# Designing a minibinder against a plasmid maintenance system killer protein

The target is a plasmid maintenance system killer protein from Actinomycetes.

Target sequence: MSAAKSGTVPRPLKRGEFRIQFATSQAAKGWEALLGTTRNALVDAWDFLTRTPQESSFRCHQLKGELARVTHHGESHERWQYELPGGARIWFYVSGQTVFLVDVHTHHPNQTK

Starting binder: MSREEERALLRSLLSQLEFLLSLFQKGEASAKAVFEQIESYREFKMLSPELQDYFRRMKKKAVEASSKEEKERLIREVMEYFRRLIQ

In silico complex, binder last:
């Protein structure tokens, strides 16, 4: 049975843009939570990550020191952080033309003590 | 540098420390990782040499501390000091 009805049309990507995938189930859970609480900021994050994921700025940069590397399927990658307004943070790495989300931190710790 | 500029730098670093402390509490970052990450930020590099030296002395203490509780206390002590400077 084909699904043809009321589904959301996915946003297409231009040639040269990055696709986004979840590397972990915890990233997927955090992403879903942000869709429910800060959708507009998450759309801004999507636009950034699909276009220029490794452009350093006040909002996005590589992590350093012990946090700088993440291992996924036996391979080591550079860990990057994108910070949303309100203190949510996306951790990711880039491989080929794909942004892999390794964690999505939904709240600033001080706010949830 | 003006007081308002210094406050802005410290507010930014305090926000990062609060996040990194939560990772430390969950066992997802060592005390060393917390301090290293703060030192990597442009805002830290713009602090006065005296504040940078204070932070590095506290880093050494926190890395060398023998218990998780003492490491957390030292991180919180730095955060409280920054809060006072912001006020």
């Amino acid at each position: 049975m084909s699904a043809a009805k009321s589904g959301t049309v996915p946003r297409p990507l231009k040639r040269g843009e990055f696709r986004i995938q979840f590397a972990t189930s915890q990233a997927a859970k955090g992403w879903e939570a942000l869709l429910g609480t800060t959708r507009n900021a998450l759309v801004d994050a999507w636009d950034f990550l699909t276009r220029t994921p490794q452009e350093s700025s006040f909002r996005c940069h590589q992590l350093k020191g012990e946090l700088a590397r993440v291992t996924h399927h036996g391979e080591s990658h550079e860990r990057w952080q994108y910070e949303l307004p309100g203190g949510a943070r996306i951790w990711f790495y880039v491989s080929g033309q794909t942004v892999f989300l390794v964690d999505v931190h939904t709240h600033h710790p001080n706010q949830t003590k | 540098m003006s007081r308002e500029e210094e406050r802005a730098l410290l507010r930014s670093l305090l926000s990062q420390l609060e996040f990194l402390l939560s990772l430390f509490q969950k066992g997802e970052a060592s005390a060393k990782a917390v301090f290293e990450q703060i030192e990597s930020y442009r805002e830290f590099k713009m602090l006065s040499p005296e504040l940078q030296d204070y932070f590095r002395r506290m880093k050494k203490k926190a890395v060398e501390a023998s218990s998780k509780e003492e490491k957390e206390r030292l991180i919180r002590e730095v955060m409280e000091y920054f809060r006072r400077l912001i006020q």

Every structure and outcome here is computed, and none has been confirmed by experiment.

## The first helix, its following loop and their neighbours

Problem: The first candidate is Q16→K/S22→W/A29→I/Q37→Y. In the starting binder, Q16 hydrogen-bonds to target E83 and R89, S22 rests on target P109, and A29 grazes target L67. On the second helix, Q37 meets target L63 and the backbone of K64. Is the candidate predicted to bind more strongly or more weakly?

Solution: Far more weakly. It cannot be placed reliably on the target, and no single mutation can be blamed. The start remains the working design, which only an improvement replaces.

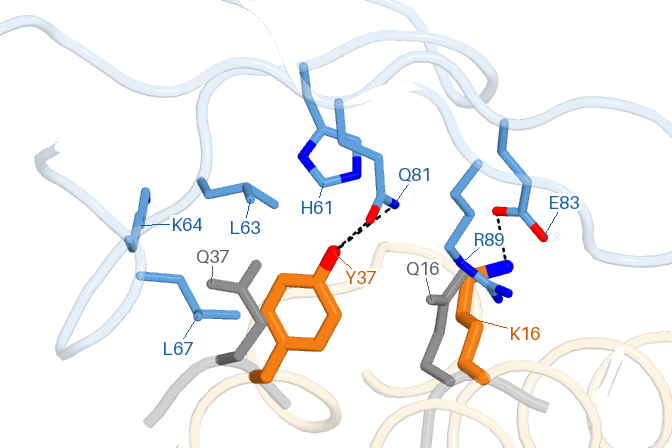
Q37→Y and Q16→K near target L63, K64, E83 and R89, with old side chains gray, new ones orange and target residues blue. Here and below, any dashes link polar atoms that lie close in one sampled model; a bond that most other predictions lack is treated as absent in the text.

Problem: Binder E28, in the loop, sits near the equally negative target D103. Does E28→R raise, lower or preserve predicted binding?

Solution: It preserves it, and the mutation is not kept. Arginine forms a salt bridge with target D103, but surrounding water may weaken both the old repulsion and the new attraction.

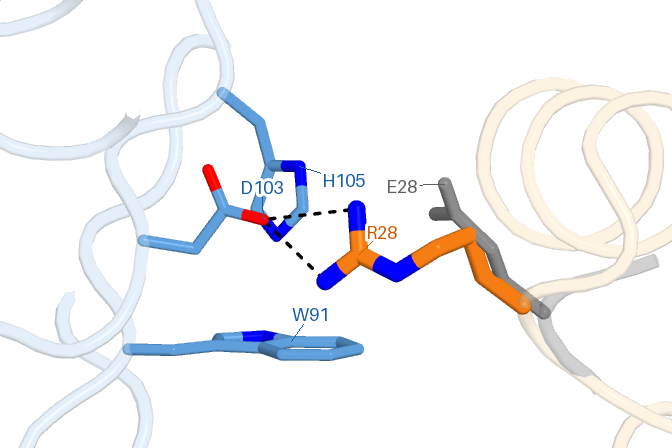
E28→R beside target W91, D103 and H105.

Problem: In the same loop, binder S30 hydrogen-bonds to target E66. Does S30→R retain less predicted affinity than the working design?

Solution: Yes, it retains less. Arginine lies against target E66, making a salt bridge and a backbone hydrogen bond, but the binder sits differently. Accommodating the long side chain may cost more than these contacts return.

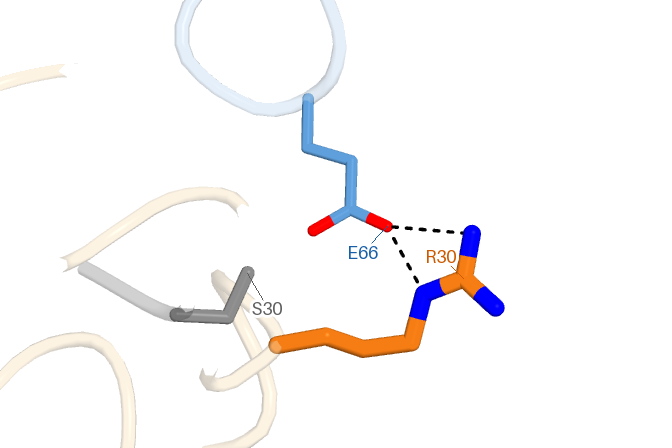
S30→R beside target E66.

Problem: Q16→H/E18→V/A33→N/R83→S alters binder Q16, bonded to target E83 and R89; E18, against target H108; A33, against target E66 and L67; and R83, which has no lasting contact. Should we expect a stronger binder or a weaker one?

Solution: A much weaker one is predicted. No dependable binding arrangement emerges, so contacts cannot identify the cause.

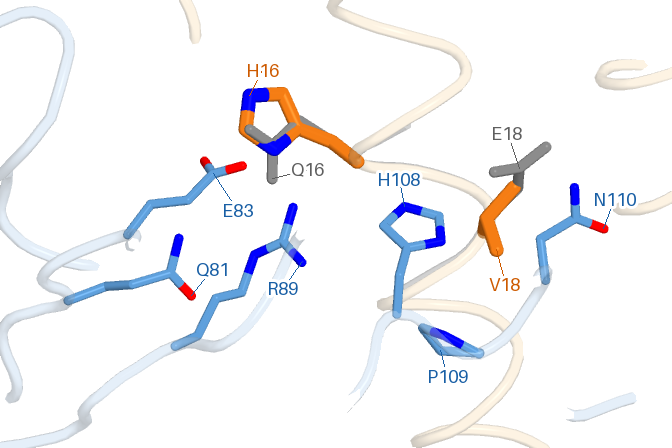
Q16→H and E18→V overlaid on the earlier pose, near target E83, R89 and H108.

Problem: Binder F19 nestles against target R89, W91 and H105. Is modelled binding raised, lowered or preserved by F19→W?

Solution: It is preserved, and phenylalanine stays. Tryptophan contacts target W91, D103 and H105, hydrogen-bonding to the last. The binder shifts, and its Q16 trades target E83 and R89 for H105. Gains and losses plausibly cancel.

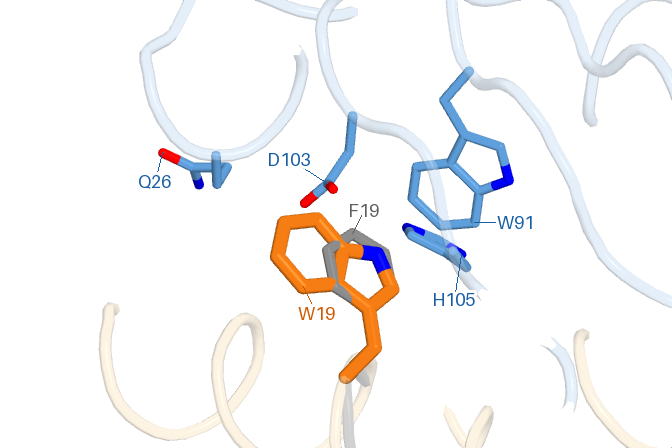
F19→W near target W91, D103 and H105, with the old binder overlaid on the new pose.

Problem: Q16→Y alone replaces the binder glutamine that bonds to target E83 and R89. Does this candidate hold less computed affinity?

Solution: Yes, far less, and its placement becomes uncertain. Glutamine's slender amide both donates and accepts hydrogen bonds, and a bulky ring probably cannot fill that role between these charged residues.

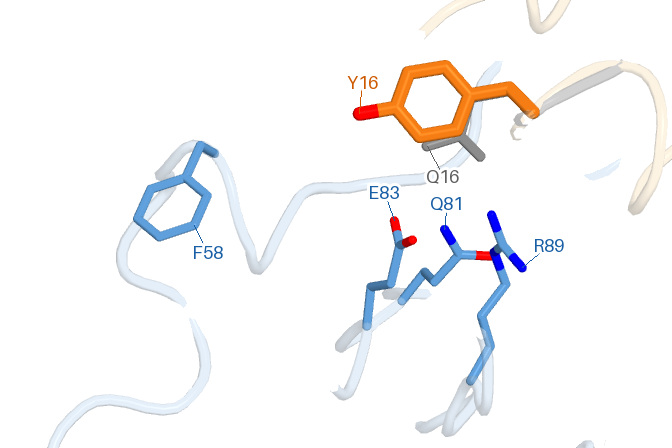
Q16→Y overlaid on the earlier pose, near target Q81, E83 and R89.

## The second helix and the polar centre

Problem: Binder Y41, on the second helix, leans on target H61. Does Y41→M make a stronger or a weaker binder in the prediction?

Solution: A stronger one, which becomes the working design. Methionine has no persistent target contact, but binder Q16 switches from target E83 to Q81, and binder Q37 settles against target K64. Removing the ring may let the helices seat better.

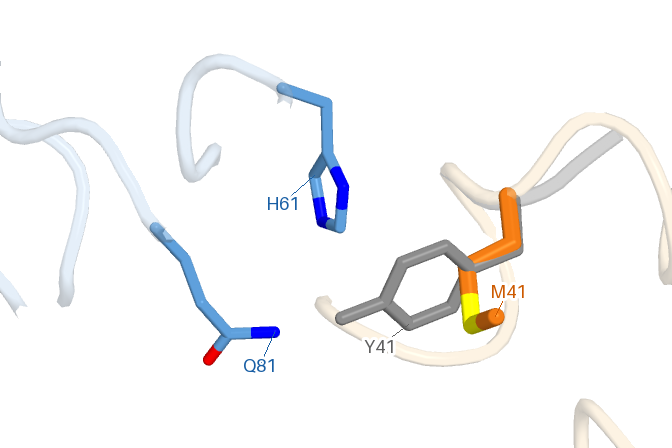
Y41→M with target H61 and Q81.

Problem: Binder K45, in the loop after the second helix, has no regular partner on the target. Does K45→F raise, lower or preserve expected binding?

Solution: It lowers it sharply. Phenylalanine finds no partner either, the binder shifts, and its K32 loses a salt bridge to target E66. These contacts do not explain so large a drop.

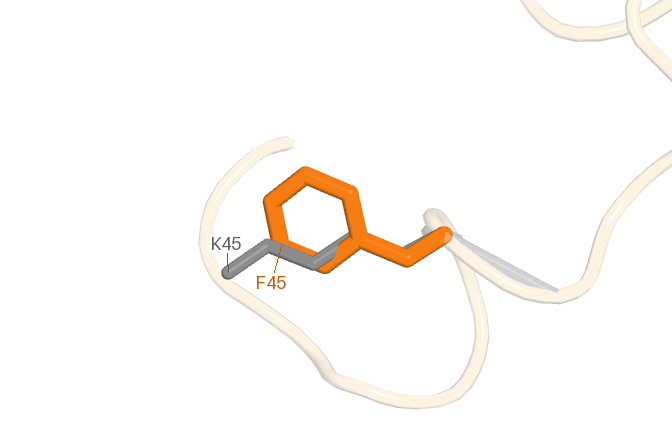
K45→F with the old binder overlaid on the new pose and no target residue close enough to draw.

Problem: Consider R11→K/Q16→D/Q37→N/M79→I. Binder R11 and M79 lack stable contacts, Q16 bonds to target Q81 and R89, and Q37 touches target K64 and L67 while bonding to the K64 backbone. Is less predicted affinity retained?

Solution: Yes, less. Binder N37 keeps its hold on target K64, while D16 pairs with target R89 but lies near the negative target E83. That repulsion is a plausible cause, though it is not isolated.

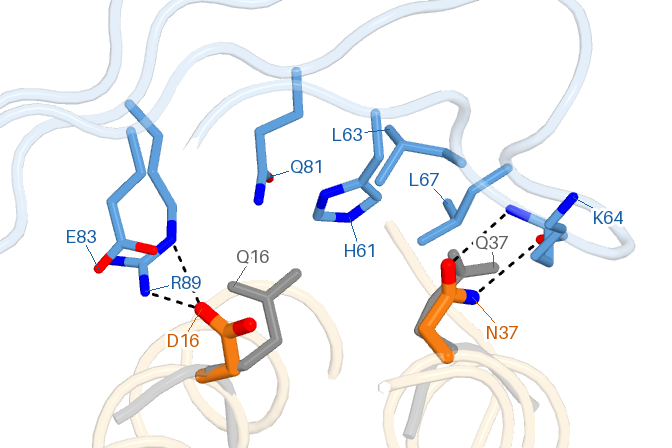
Q37→N and Q16→D near target K64, L67, E83 and R89.

Problem: Q16→H/E18→L/F19→I/L20→N changes the first helix. Binder Q16 bonds to target Q81 and R89, F19 lies on target R89, W91 and H105, and E18 and L20 only brush target N110 and L67, respectively. Is the modelled binder stronger or weaker?

Solution: Far weaker, with no trustworthy placement. Losing the amide and the phenyl ring together may undermine the centre of the interface, but any of the mutations could contribute.

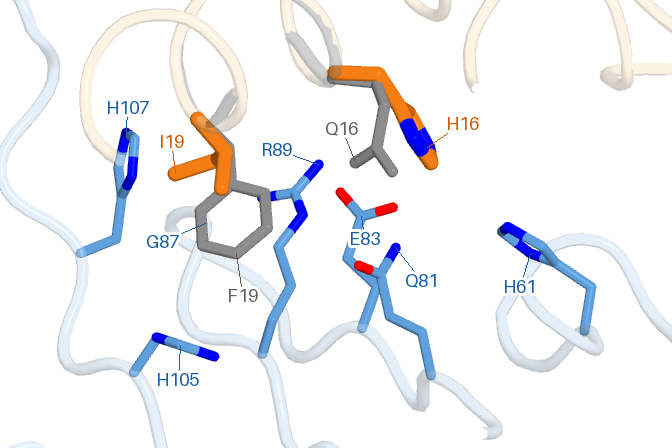
Q16→H and F19→I overlaid on the earlier pose, near target Q81, R89 and H105.

Problem: Q37→N alone shortens the binder side chain that touches target K64 and L67 and bonds to the K64 backbone. Does predicted binding rise, fall or hold?

Solution: It rises, and the mutation joins the working design. Asparagine keeps both interactions with target K64, while binder S15 and S30 gain backbone hydrogen bonds to target R89 and E66, respectively. Binder K32 and E36 disengage from target E66. The shorter amide may permit a closer fit. The earlier loss with R11→K/Q16→D/Q37→N/M79→I therefore seems to depend on the other three mutations.

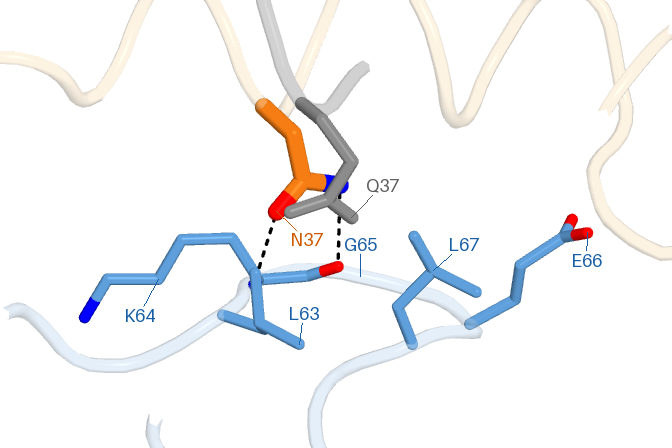
Q37→N beside the target loop from L63 to L67.

## Around target F58 and the edges of the interface

Problem: Binder R42 skims target S56, S57 and F58. Does R42→M leave less computed affinity than the working design has?

Solution: No, it gives more, and is carried forward. Methionine makes no sustained contact itself, but binder L9, L13 and M41 now gather on target F58. Removing a nearby charge may help nonpolar side chains close around that ring.

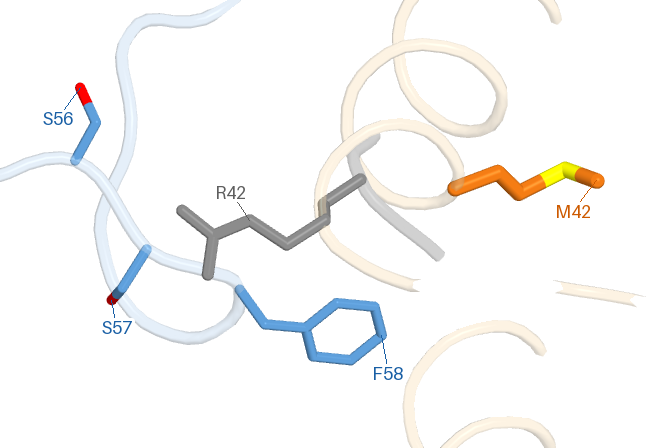
R42→M near target S56, S57 and F58.

Problem: Binder D53, on the third helix, has no consistent target contact. Is D53→E predicted to be a stronger binder or a weaker one?

Solution: Neither; it fares about the same and is left out. Glutamate also makes no lasting contact and keeps the charge, which probably explains the indifference.

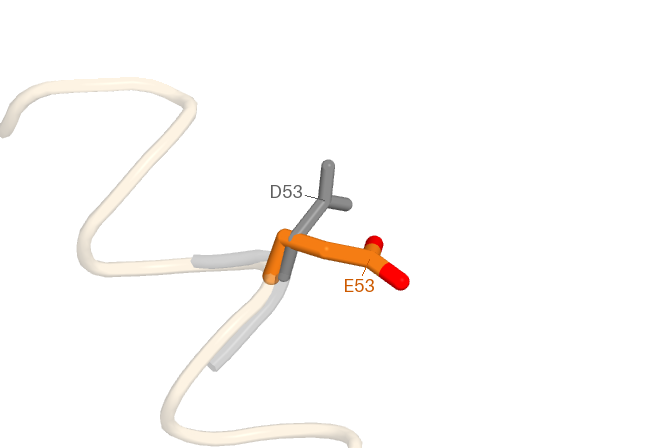
D53→E, with no target residue near enough to show.

Problem: Next is A8→Y/L9→F/M41→V/E80→Q. Binder L9 touches target F58, M41 touches target F58 and H61, and A8 and E80 have no settled partners. Does the set raise, lower or preserve modelled binding?

Solution: It raises it, and all four mutations are kept. Binder Y8, F9 and V41 surround target F58, with Y8 also hydrogen-bonding to target R59 and V41 meeting target H61. Binder L13 leaves target F58, while binder L21 and Q25 reach target N110. Aromatic packing may drive the gain, but no mutation earns the credit alone.

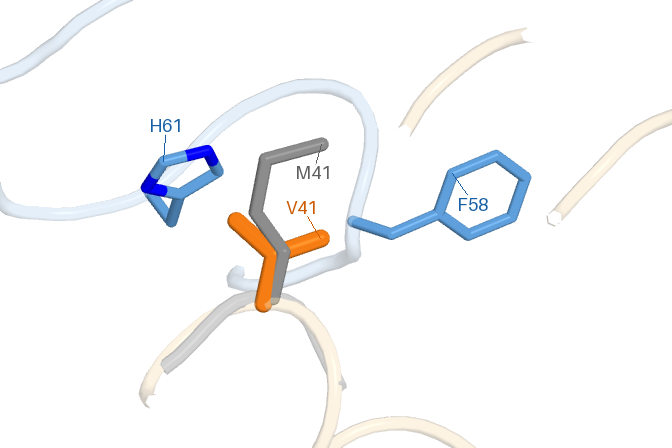
M41→V beside target F58 and H61.

Problem: Take Q16→S/E18→K/S22→Q/E28→A. Binder Q16 bonds to target Q81 and R89, E18 lies along target H108, N110 and Q111, S22 rests on target P109, and E28 grazes target L67. Does the candidate retain less expected affinity?

Solution: Yes, much less. Binder S16 bonds only to target R89, K18 moves to target T112, and Q22 loses contact, while A28 still grazes target L67. Binder Y8 and S12 also come off target F58, although M42 gains contacts there. Several losses probably add up.

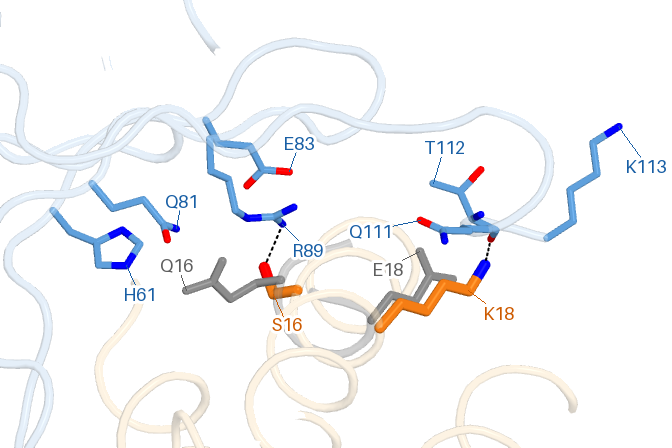
E18→K and Q16→S near target Q81, R89, Q111 and T112.

Problem: Binder S12 sits against target F58 and hydrogen-bonds to target E83. Does S12→L raise, lower or preserve predicted binding?

Solution: It lowers it, so serine stays. Leucine cannot make that hydrogen bond and scarcely reaches target F58, and binder Y8 loses its packing on the same ring. The position appears to suit a small polar side chain.

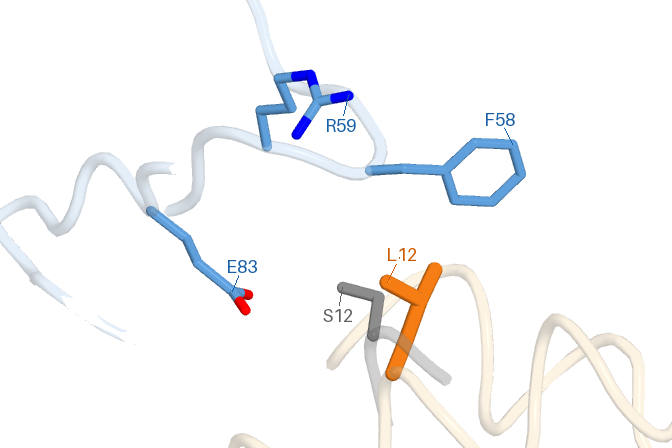
S12→L near target F58, R59 and E83.

## The whole interface

The best design carries A8→Y/L9→F/Q37→N/Y41→V/R42→M/E80→Q and is predicted to bind far better than the start.

Final binder: MSREEERYFLRSLLSQLEFLLSLFQKGEASAKAVFENIESVMEFKMLSPELQDYFRRMKKKAVEASSKEEKERLIREVMQYFRRLIQ

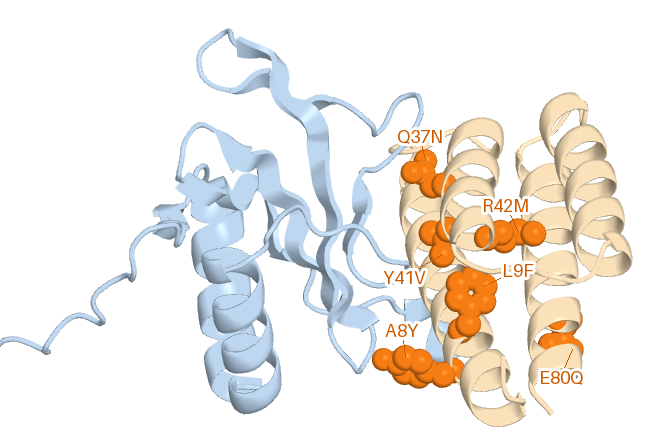
The final complex, with the target pale blue, the binder pale orange and side chains that differ from the start as orange spheres.

The predictions favor a polar centre on the binder's first helix: a small hydroxyl at position 12 for target E83, and glutamine at 16 for target Q81 and R89. Every candidate replacing Q16 fares worse, although only tyrosine is tested alone. Binder position 19 suits an aromatic ring against target W91 and H105, with phenylalanine and tryptophan about equal.

On one flank, they favor serine at binder position 30 and a short amide at 37, facing target E66 and K64. On the other, they favor a largely nonpolar enclosure of target F58, with something smaller than tyrosine at binder position 41, methionine over arginine at 42, and aromatics at 8 and 9, the last two supported only as part of a group.

They disfavor leucine at binder position 12, tyrosine at 16, arginine at 30 and phenylalanine at 45. New salt bridges from binder positions 28 and 30 bring no predicted gain, so this target seems to reward a well-seated pair of helices more than added charge pairs.